Mutational analysis of an antibody Fv against a Spirosoma ACT domain-containing protein

The site on this ACT domain-containing protein from Spirosoma posed a problem of mixed chemistry. Hydrophobic side chains lay among charged and amide groups on a helix, beside strands and loops, so a binder had to cover nonpolar surface while satisfying the polar groups around it. All structures and binding outcomes were computed, not measured.

Target sequence: MNVNTNAIDWYQVSYAITGFDRPSFVRDIAEVIPQDDTCQLTQLCFEADGVRASGWLTVRVQQKQGFITIDNRLRAVRGIVSVKADQSQFANS

Starting Fv: VH: EVQLVESGGGLVQPGRSLRLSCTASGFTFSKFLMDWVRQAPGKGLEWVAEIETKKNGGHTEYAESVKGRFTISRDDSKSIVYLQMNSLRTEDTALYYCTRFNLDYRDGVLIAALDVWGKGTTVTVSS VL: DIQMTQSPSSVSASVGDRVTITCRASQSIVSEVNWYQQKPGKAPKLLIYKASNLHSGVPSRFSGSGSGTDFTLTISSLQPEDFASYFCQQSLEDPLTFGGGTKVEME

In silico complex, binder last:
């Protein structure tokens, strides 16, 4: 028997990121995502040459708190120069 | 015009109940978290409760001082947020503001702030 | 819970003065501080979000700065309409918490 579950739309945001490259730069960006089932990494695409790095990160979160947490952790990653978010990526639009 | 209008305040005895309503207009109500913030006479601001959008699960959060006594709810079809206040105490006496929590980005910056406030409705709990 | 400590509790100032209000969080809130203005008998209104970003329609004489635990609201040249109470507020985590307020009043 199928159990009807309420469709819970998630917050979805895409971050355009530029920064100074270093050995762990992209890994540290990926690690801002809380390790629980309320947050999902859906896209991570970076180009880096050992000096500069640029790319984007797309995440889905169930609740406001995860969204605020990711935004703050991301801006605290060492080497980041610019973080720009695209509001049109919210899941319930 | 973006507007929040509170109602339902009044004078009540301790231990009684009161229900506040807040009617929203001028924006897409279902896309925003909604909060209640109160201000006791001559005092500062105290956050009371918050309700998430229904699409994101409608989760509620409460200040410890009201948890178990107050219930926030929303009716998106009417663009109304409610605060059911049970077991009222004299320390609940305050002007109660309905407010909107904006979780949108502006120029790549997350707002995460209470960006629209009503004029408030007064609750007086006296023995 | 994150406590927000605001100082001074009041300041007497004249039109044209530079006014500085500080806010300290009990733990790092990165830049998740907002500032509100409340005139007597009125609802608060948002001035600054995310430490330093002016809300729509807010005059450029208002500015915010800081990160971590220490934050500042500055009014560079006080105007008659700026006599009011000011509150900081953290949005990093629930419960949302406010500073105790700073009343800016005419000398």
């Amino acid at each position: 028997m199928n159990v009807n579950t309420n469709a819970i739309d998630w917050y979805q945001v895409s971050y355009a990121i530029t920064g100074f490259d270093r050995p762990s730069f992209v890994r540290d960006i990926a690690e801002v995502i809380p390790q629980d089932d309320t947050c999902q990494l859906t896209q991570l695409c970076f180009e880096a040459d050992g000096v500069r790095a640029s790319g984007w990160l797309t995440v889905r979160v169930q609740q406001k708190q995860g969204f605020i947490t990711i935004d703050n952790r991301l801006r605290a990653v060492r080497g980041i120069v610019s973080v720009k978010a695209d509001q049109s990526q919210f899941a319930n639009s | 015009e973006v507007q929040l209008v509170e109602s339902g305040g009044g004078l009540v005895q301790p231990g009684r109940s009161l229900r506040l309503s807040c009617t929203a207009s001028g924006f897409t109500f279902s896309k925003f978290l909604m909060d209640w913030v109160r201000q006791a006479p001559g005092k500062g601001l105290e956050w009371v409760a918050e309700i998430e959008t229904k699409k994101n699960g409608g989760h509620t959060e409460y200040a410890e001082s009201v948890k178990g006594r107050f219930t926030i709810s929303r009716d998106d079809s009417k663009s109304i947020v409610y605060l059911q206040m049970n077991s009222l105490r004299t320390e609940d006496t305050a002007l109660y503001y309905c407010t909107r929590f904006n979780l949108d980005y502006r120029d790549g910056v997350l707002i995460a702030a209470l960006d629209v406030w009503g004029k408030g409705t007064t609750v007086t709990v006296s023995s | 819970d994150i406590q927000m400590t605001q100082s001074p509790s009041s300041v007497s100032a004249s039109v044209g003065d530079r006014v500085t209000i500080t806010c300290r969080a009990s733990q790092s809130i990165v830049s998740e501080v907002n500032w509100y203005q409340q005139k007597p008998g009125k609802a608060p209104k948002l001035l600054i979000y995310k430490a330093s970003n002016l809300h729509s329609g807010v005059p450029s004489r208002f500015s915010g700065s800081g990160s971590g635990t220490d934050f500042t609201l500055t009014i560079s040249s006080l105007q008659p309409e700026d006599f009011a109470s000011y509150f900081c507020q953290q949005s990093l985590e629930d419960p949302l918490t406010f500073g105790g307020g700073t009343k800016v009043e005419m000398e």

Residues were numbered sequentially along each chain, without an antibody numbering scheme. Binder residues are marked heavy or light, and all others belong to the target.

In the starting model, which served as the first lead, heavy Leu103 and heavy Leu110 of CDR-H3 covered Phe67 and Ile68 on the target helix. Heavy Glu50 and light Asp94 formed salt bridges with Lys64, light Lys50 paired with Asp71, and CDR-H2 met Asp9 and Tyr11.

Mutant 1. The binder was altered by heavy p.Leu33Gln + light p.Asp94Tyr, and its predicted grip stayed about the same. Heavy Gln33 kept the leucine's contact with Lys64 and added a hydrogen bond to Tyr11. In CDR-L3, light Tyr94 exchanged the Lys64 salt bridge for packing against Lys64 and Gln65 and a hydrogen bond to the latter. Losses elsewhere, including the bond from heavy Asn56 to the Asp9 backbone, may have offset these gains. Neither mutation was kept.

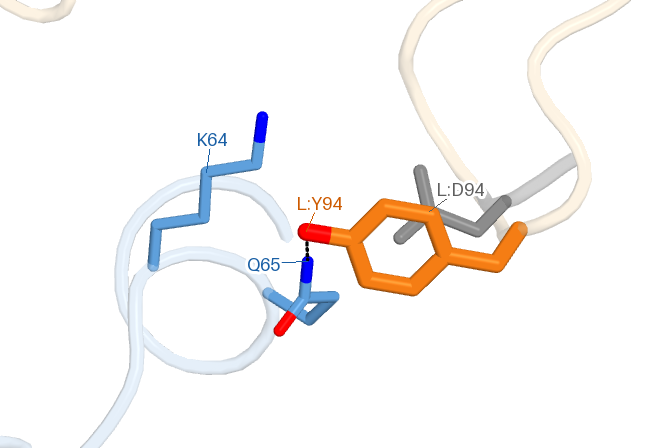
Light p.Asp94Tyr is shown near target Lys64 and Gln65, with the old side chain gray, the new one orange and target residues blue. Here and below, any dashes link polar atoms that lie close in one sampled model; the description keeps to bonds found in a majority of the models.

Mutant 2. When heavy p.Leu33Tyr + heavy p.Lys55Ser was introduced, the computed verdict was impaired binding. Heavy Tyr33 lay against Tyr11 and Lys64 and hydrogen-bonded to the Lys64 backbone. Heavy Ser55 still touched Asp9 but lacked the lysine's salt bridge and main-chain hydrogen bond. Either those losses or the bulkier ring in CDR-H1 could have been responsible, and the pair was discarded.

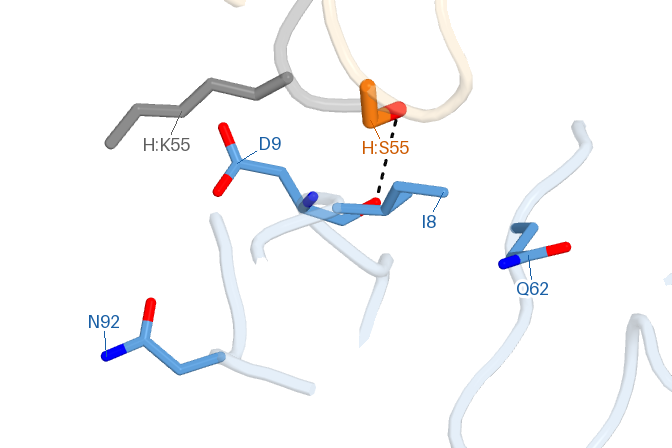
Heavy p.Lys55Ser is shown with target Ile8, Asp9, Gln62 and Asn92.

Mutant 3. Modelling suggested that light p.Val30Thr + light p.Asp94Glu had little effect on recognition. Light Thr30 in CDR-L1 replaced the valine's packing against Asn72 with a hydrogen bond, while light Glu94 preserved the Lys64 salt bridge. Both positions thus held on to their partners, which plausibly explained the similar result. The current lead was unchanged.

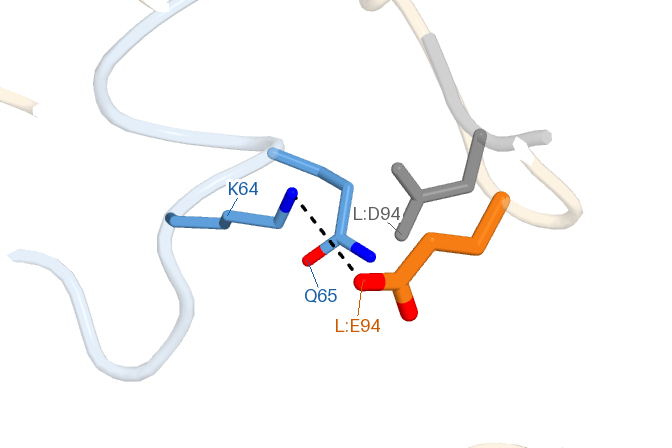
Light p.Asp94Glu is shown with target Lys64 and Gln65.

Mutant 4. Binding was evaluated for heavy p.Tyr105Glu, which lowered predicted affinity. The CDR-H3 tyrosine had contacted Val13, Phe67 and Ala85 and hydrogen-bonded to Tyr15 and Asp71. Glutamate reached only Lys84 and Ala85, bonding to the latter's backbone, and CDR-H2 lost two hydrogen bonds to Asp9. A carboxylate, costly to remove from water, was probably a poor substitute for the ring. It was not retained.

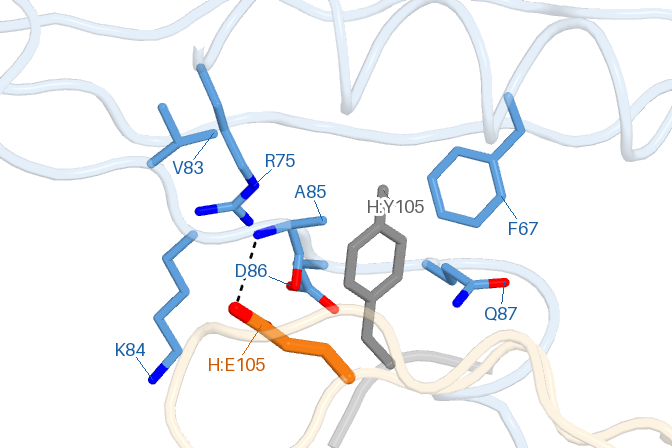
Heavy p.Tyr105Glu is shown with target Phe67, Arg75 and Val83 through Gln87.

Mutant 5. Bearing heavy p.Asn56His, the Fv was predicted to bind more strongly. The CDR-H2 asparagine had bonded to the Asp9 backbone and rested against Tyr11. Histidine did both and also packed against Asp9 and Trp10, suggesting that its polar ring covered more of this loop. Light Asp94 additionally gained a hydrogen bond to Gln65. This mutant became the current lead.

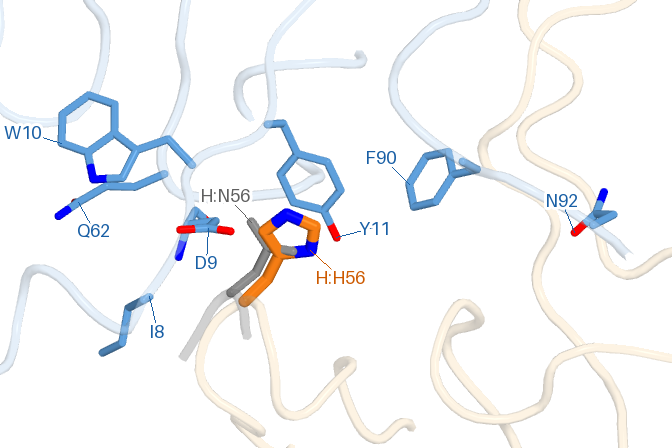
Heavy p.Asn56His is shown with target residues including Asp9, Trp10 and Tyr11.

Mutant 6. For heavy p.Asp104Ser + light p.Asp94Leu, binding was expected to be stronger than the current lead's. Heavy Ser104 touched Phe90, as the aspartate had. Light Leu94 gave up the Lys64 salt bridge and Gln65 hydrogen bond to lie against Gln65, which now bonded to the backbones of light Ser91 and light Leu92. Shedding two carboxylates may have eased burial, although neither mutation was tested alone. Both were carried forward.

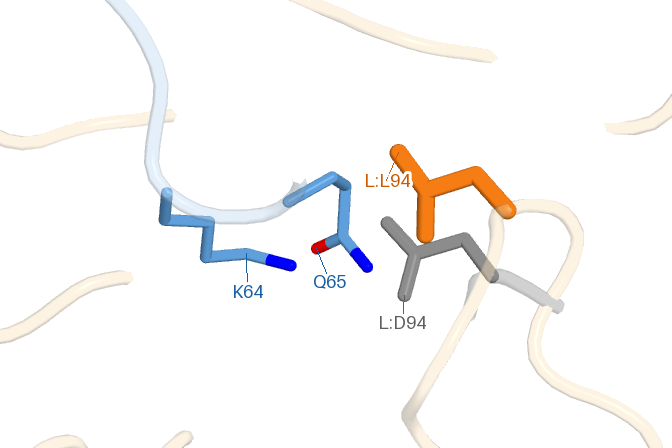
Light p.Asp94Leu is shown with target Lys64 and Gln65.

Mutant 7. The binder was altered by heavy p.Tyr105Thr, which tightened its modelled grip. Of the tyrosine's broad contacts, threonine retained only Ala85 and Gln87, forfeiting the hydrogen bonds to Tyr15 and Asp71. However, heavy Gly108 gained a main-chain bond with Ala85, the heavy Leu103 backbone bonded to Gln87, and heavy Phe101 reached Ile68. A small, neutral, β-branched residue apparently let CDR-H3 settle against the target strand. The mutation joined the current lead.

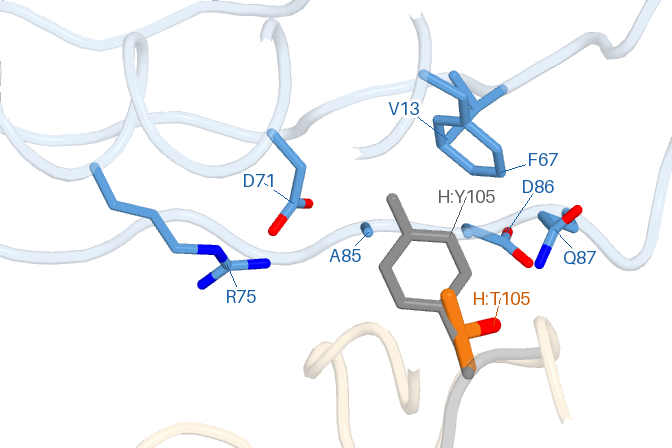
Heavy p.Tyr105Thr is shown with target residues including Val13, Phe67, Asp71, Ala85 and Gln87.

Mutant 8. When heavy p.Glu50Arg was introduced, the prediction was severe impairment. The glutamate had supplied the last remaining salt bridge to Lys64. The arginine could not be placed reliably, so its contacts were unknown, but a larger, positive side chain facing that lysine would probably be repelled or crowded. Glutamate was retained.

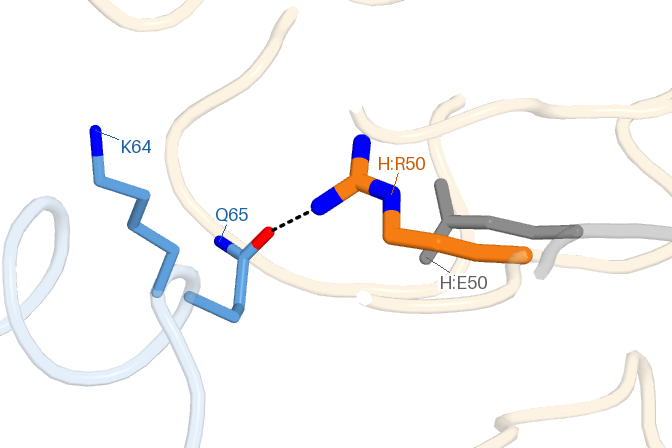
Heavy p.Glu50Arg is shown with target Lys64 and Gln65.

Mutant 9. Modelling suggested that heavy p.Gly108Asp hindered recognition. Aspartate kept the glycine's backbone bond to Arg75 and formed a salt bridge with Lys84, but the main-chain bond with Ala85 disappeared, as did some CDR-H2 contacts with Asp9 and Trp10. Accommodating a side chain here may have shifted the binder at a cost exceeding the new charge pair's value. The mutation was dropped.

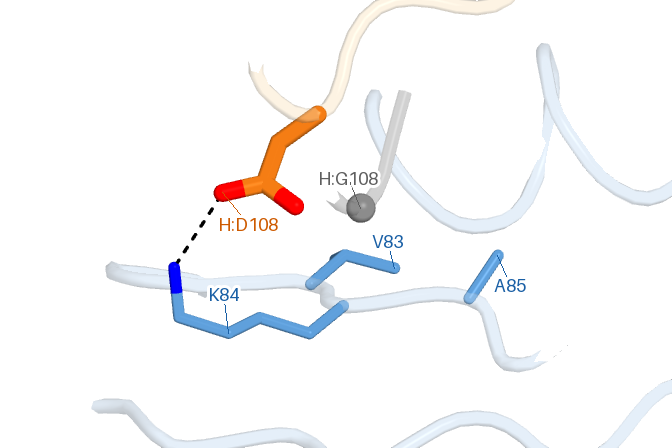
Heavy p.Gly108Asp is shown with target Val83, Lys84 and Ala85.

Mutant 10. Binding was computed for heavy p.Thr105Lys, which hurt it greatly. Lysine maintained the threonine's contacts with Ala85 and Gln87 and bonded to the Ala85 backbone, yet found no acidic partner. Hydrogen bonds from heavy His56 to Asp9 and from heavy Leu103 to Gln87 were lost. Together with mutant 4, this implied that long, charged side chains of either sign suited the position poorly. Threonine stayed.

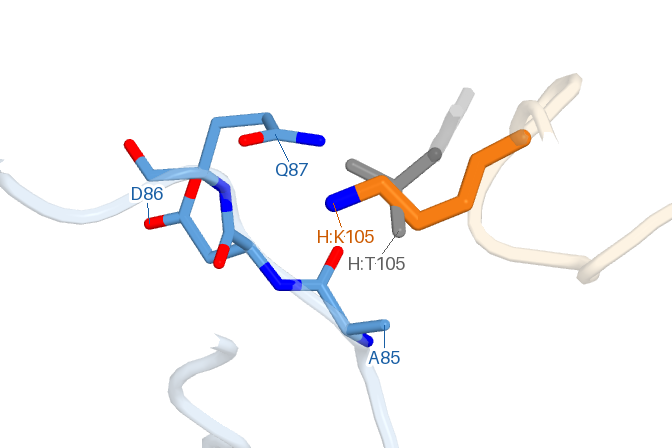
Heavy p.Thr105Lys is shown with target Ala85, Asp86 and Gln87.

Mutant 11. Bearing the reversion heavy p.His56Asn, the Fv bound with essentially unchanged predicted strength. Asparagine kept the Asp9 backbone bond and Tyr11 contact but lost the ring's packing against Asp9 and Trp10. The advantage of histidine in mutant 5 therefore seemed to depend on the surrounding sequence, for reasons the contacts did not reveal. Histidine remained in the current lead.

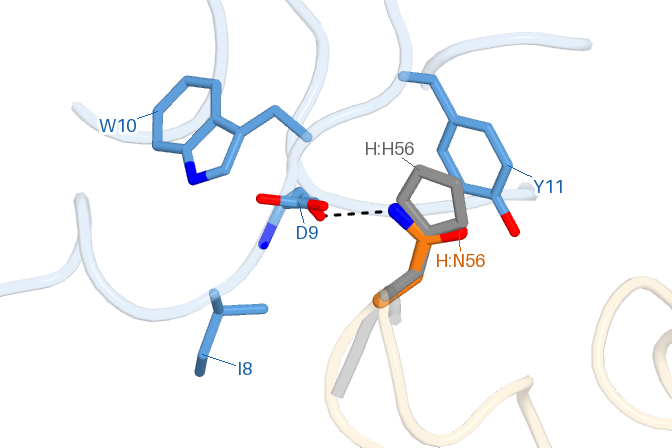
Heavy p.His56Asn is shown with target Ile8, Asp9, Trp10 and Tyr11.

Mutant 12. For light p.Glu32Val, binding was expected to be on par with the current lead's. The CDR-L1 glutamate had touched Ile68 and hydrogen-bonded to Asn72, whereas valine packed against both. Nonpolar contact apparently compensated for the missing bond on this part of the helix. The mutation was not adopted.

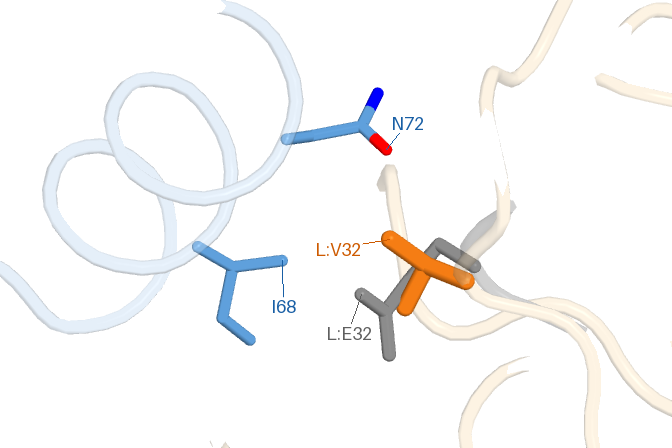
Light p.Glu32Val is shown with target Ile68 and Asn72.

Mutant 13. The binder was altered by heavy p.Lys55Ser + light p.Ser31Asn, leaving its predicted grip much as it was. Heavy Ser55 lost the packing against Asp9 but, unlike in mutant 2, preserved the main-chain bond. Light Asn31 only grazed Asn72 and Arg75, where serine had hydrogen-bonded to Asn72. New bonds from the light Ile29 backbone to Asn72 and from heavy Thr105 to Gln87 may have balanced these and other losses. Neither mutation was kept.

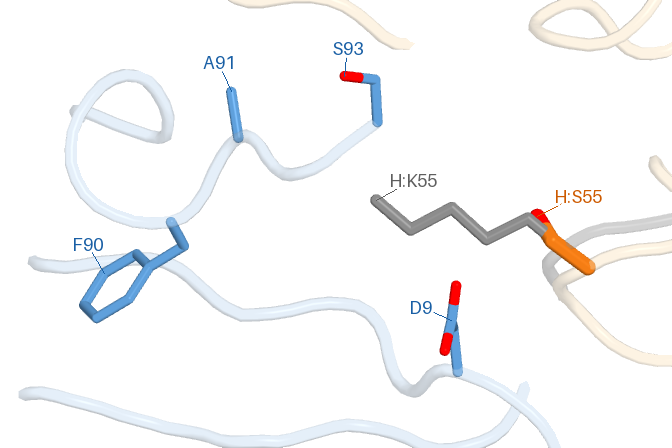
Heavy p.Lys55Ser is shown with target Asp9, Phe90, Ala91 and Ser93.

Mutant 14. When heavy p.Gly108Glu was introduced, the computed verdict was much weaker binding. Glutamate paired with Lys84 and kept the main-chain bond with Ala85, but the backbone bond to Arg75 was lost, along with that from heavy His56 to Asp9. Each acid tried here thus sacrificed one of glycine's backbone bonds, suggesting that its small size or flexibility allowed both to form. The contacts did not explain why glutamate cost more. Glycine was retained.

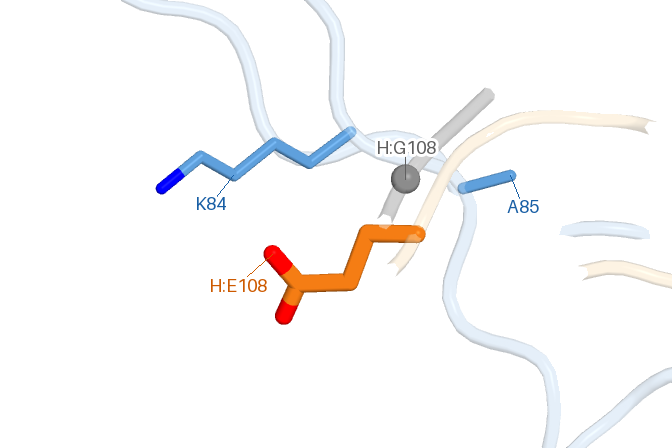
Heavy p.Gly108Glu is shown with target Lys84 and Ala85.

Mutant 15. Modelling suggested that heavy p.Leu33Ile did not appreciably affect recognition. Isoleucine rested against Lys64 as leucine had, and a backbone bond to Gln87 passed from heavy Leu103 to heavy Thr105. Either aliphatic isomer seemed adequate beside the lysine, and the current lead stood.

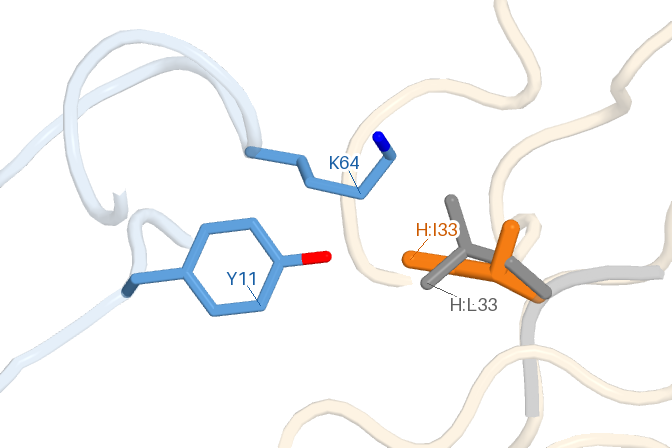
Heavy p.Leu33Ile is shown with target Tyr11 and Lys64.

The best design overall was mutant 7, which carried heavy p.Asn56His + heavy p.Asp104Ser + heavy p.Tyr105Thr + light p.Asp94Leu. It was predicted to bind far better than the starting Fv, and its interface was modelled with confidence.

Final Fv: VH: EVQLVESGGGLVQPGRSLRLSCTASGFTFSKFLMDWVRQAPGKGLEWVAEIETKKHGGHTEYAESVKGRFTISRDDSKSIVYLQMNSLRTEDTALYYCTRFNLSTRDGVLIAALDVWGKGTTVTVSS VL: DIQMTQSPSSVSASVGDRVTITCRASQSIVSEVNWYQQKPGKAPKLLIYKASNLHSGVPSRFSGSGSGTDFTLTISSLQPEDFASYFCQQSLELPLTFGGGTKVEME

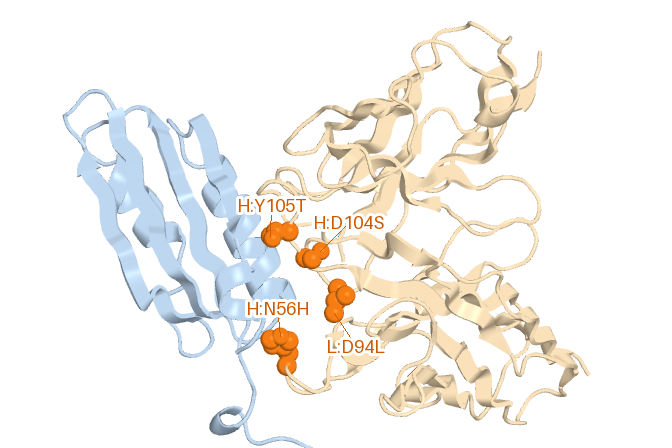
The whole final complex is shown with the target pale blue, the binder pale orange and side chains differing from the start as orange spheres.

Taken together, the predictions favored a CDR-H3 that covered the target helix while bonding through its backbone to Arg75, Ala85 and Gln87. Heavy Phe101, Leu103, Leu110 and Ala112 supplied the hydrophobic cover around target Phe67 and Ile68, although none was varied. The clearest preferences were for compact, neutral threonine at heavy 105, glycine at heavy 108 and an acid at heavy 50 facing Lys64. Serine at heavy 104 and leucine at light 94 were favored as a pair, and histidine at heavy 56, against the Asp9 to Tyr11 segment, helped in only one of two backgrounds. Heavy 33 accepted either leucine or isoleucine, and light 32 either glutamate or valine. The predictions argued against arginine at heavy 50, long charged side chains at heavy 105 and acids at heavy 108, even where a new salt bridge formed.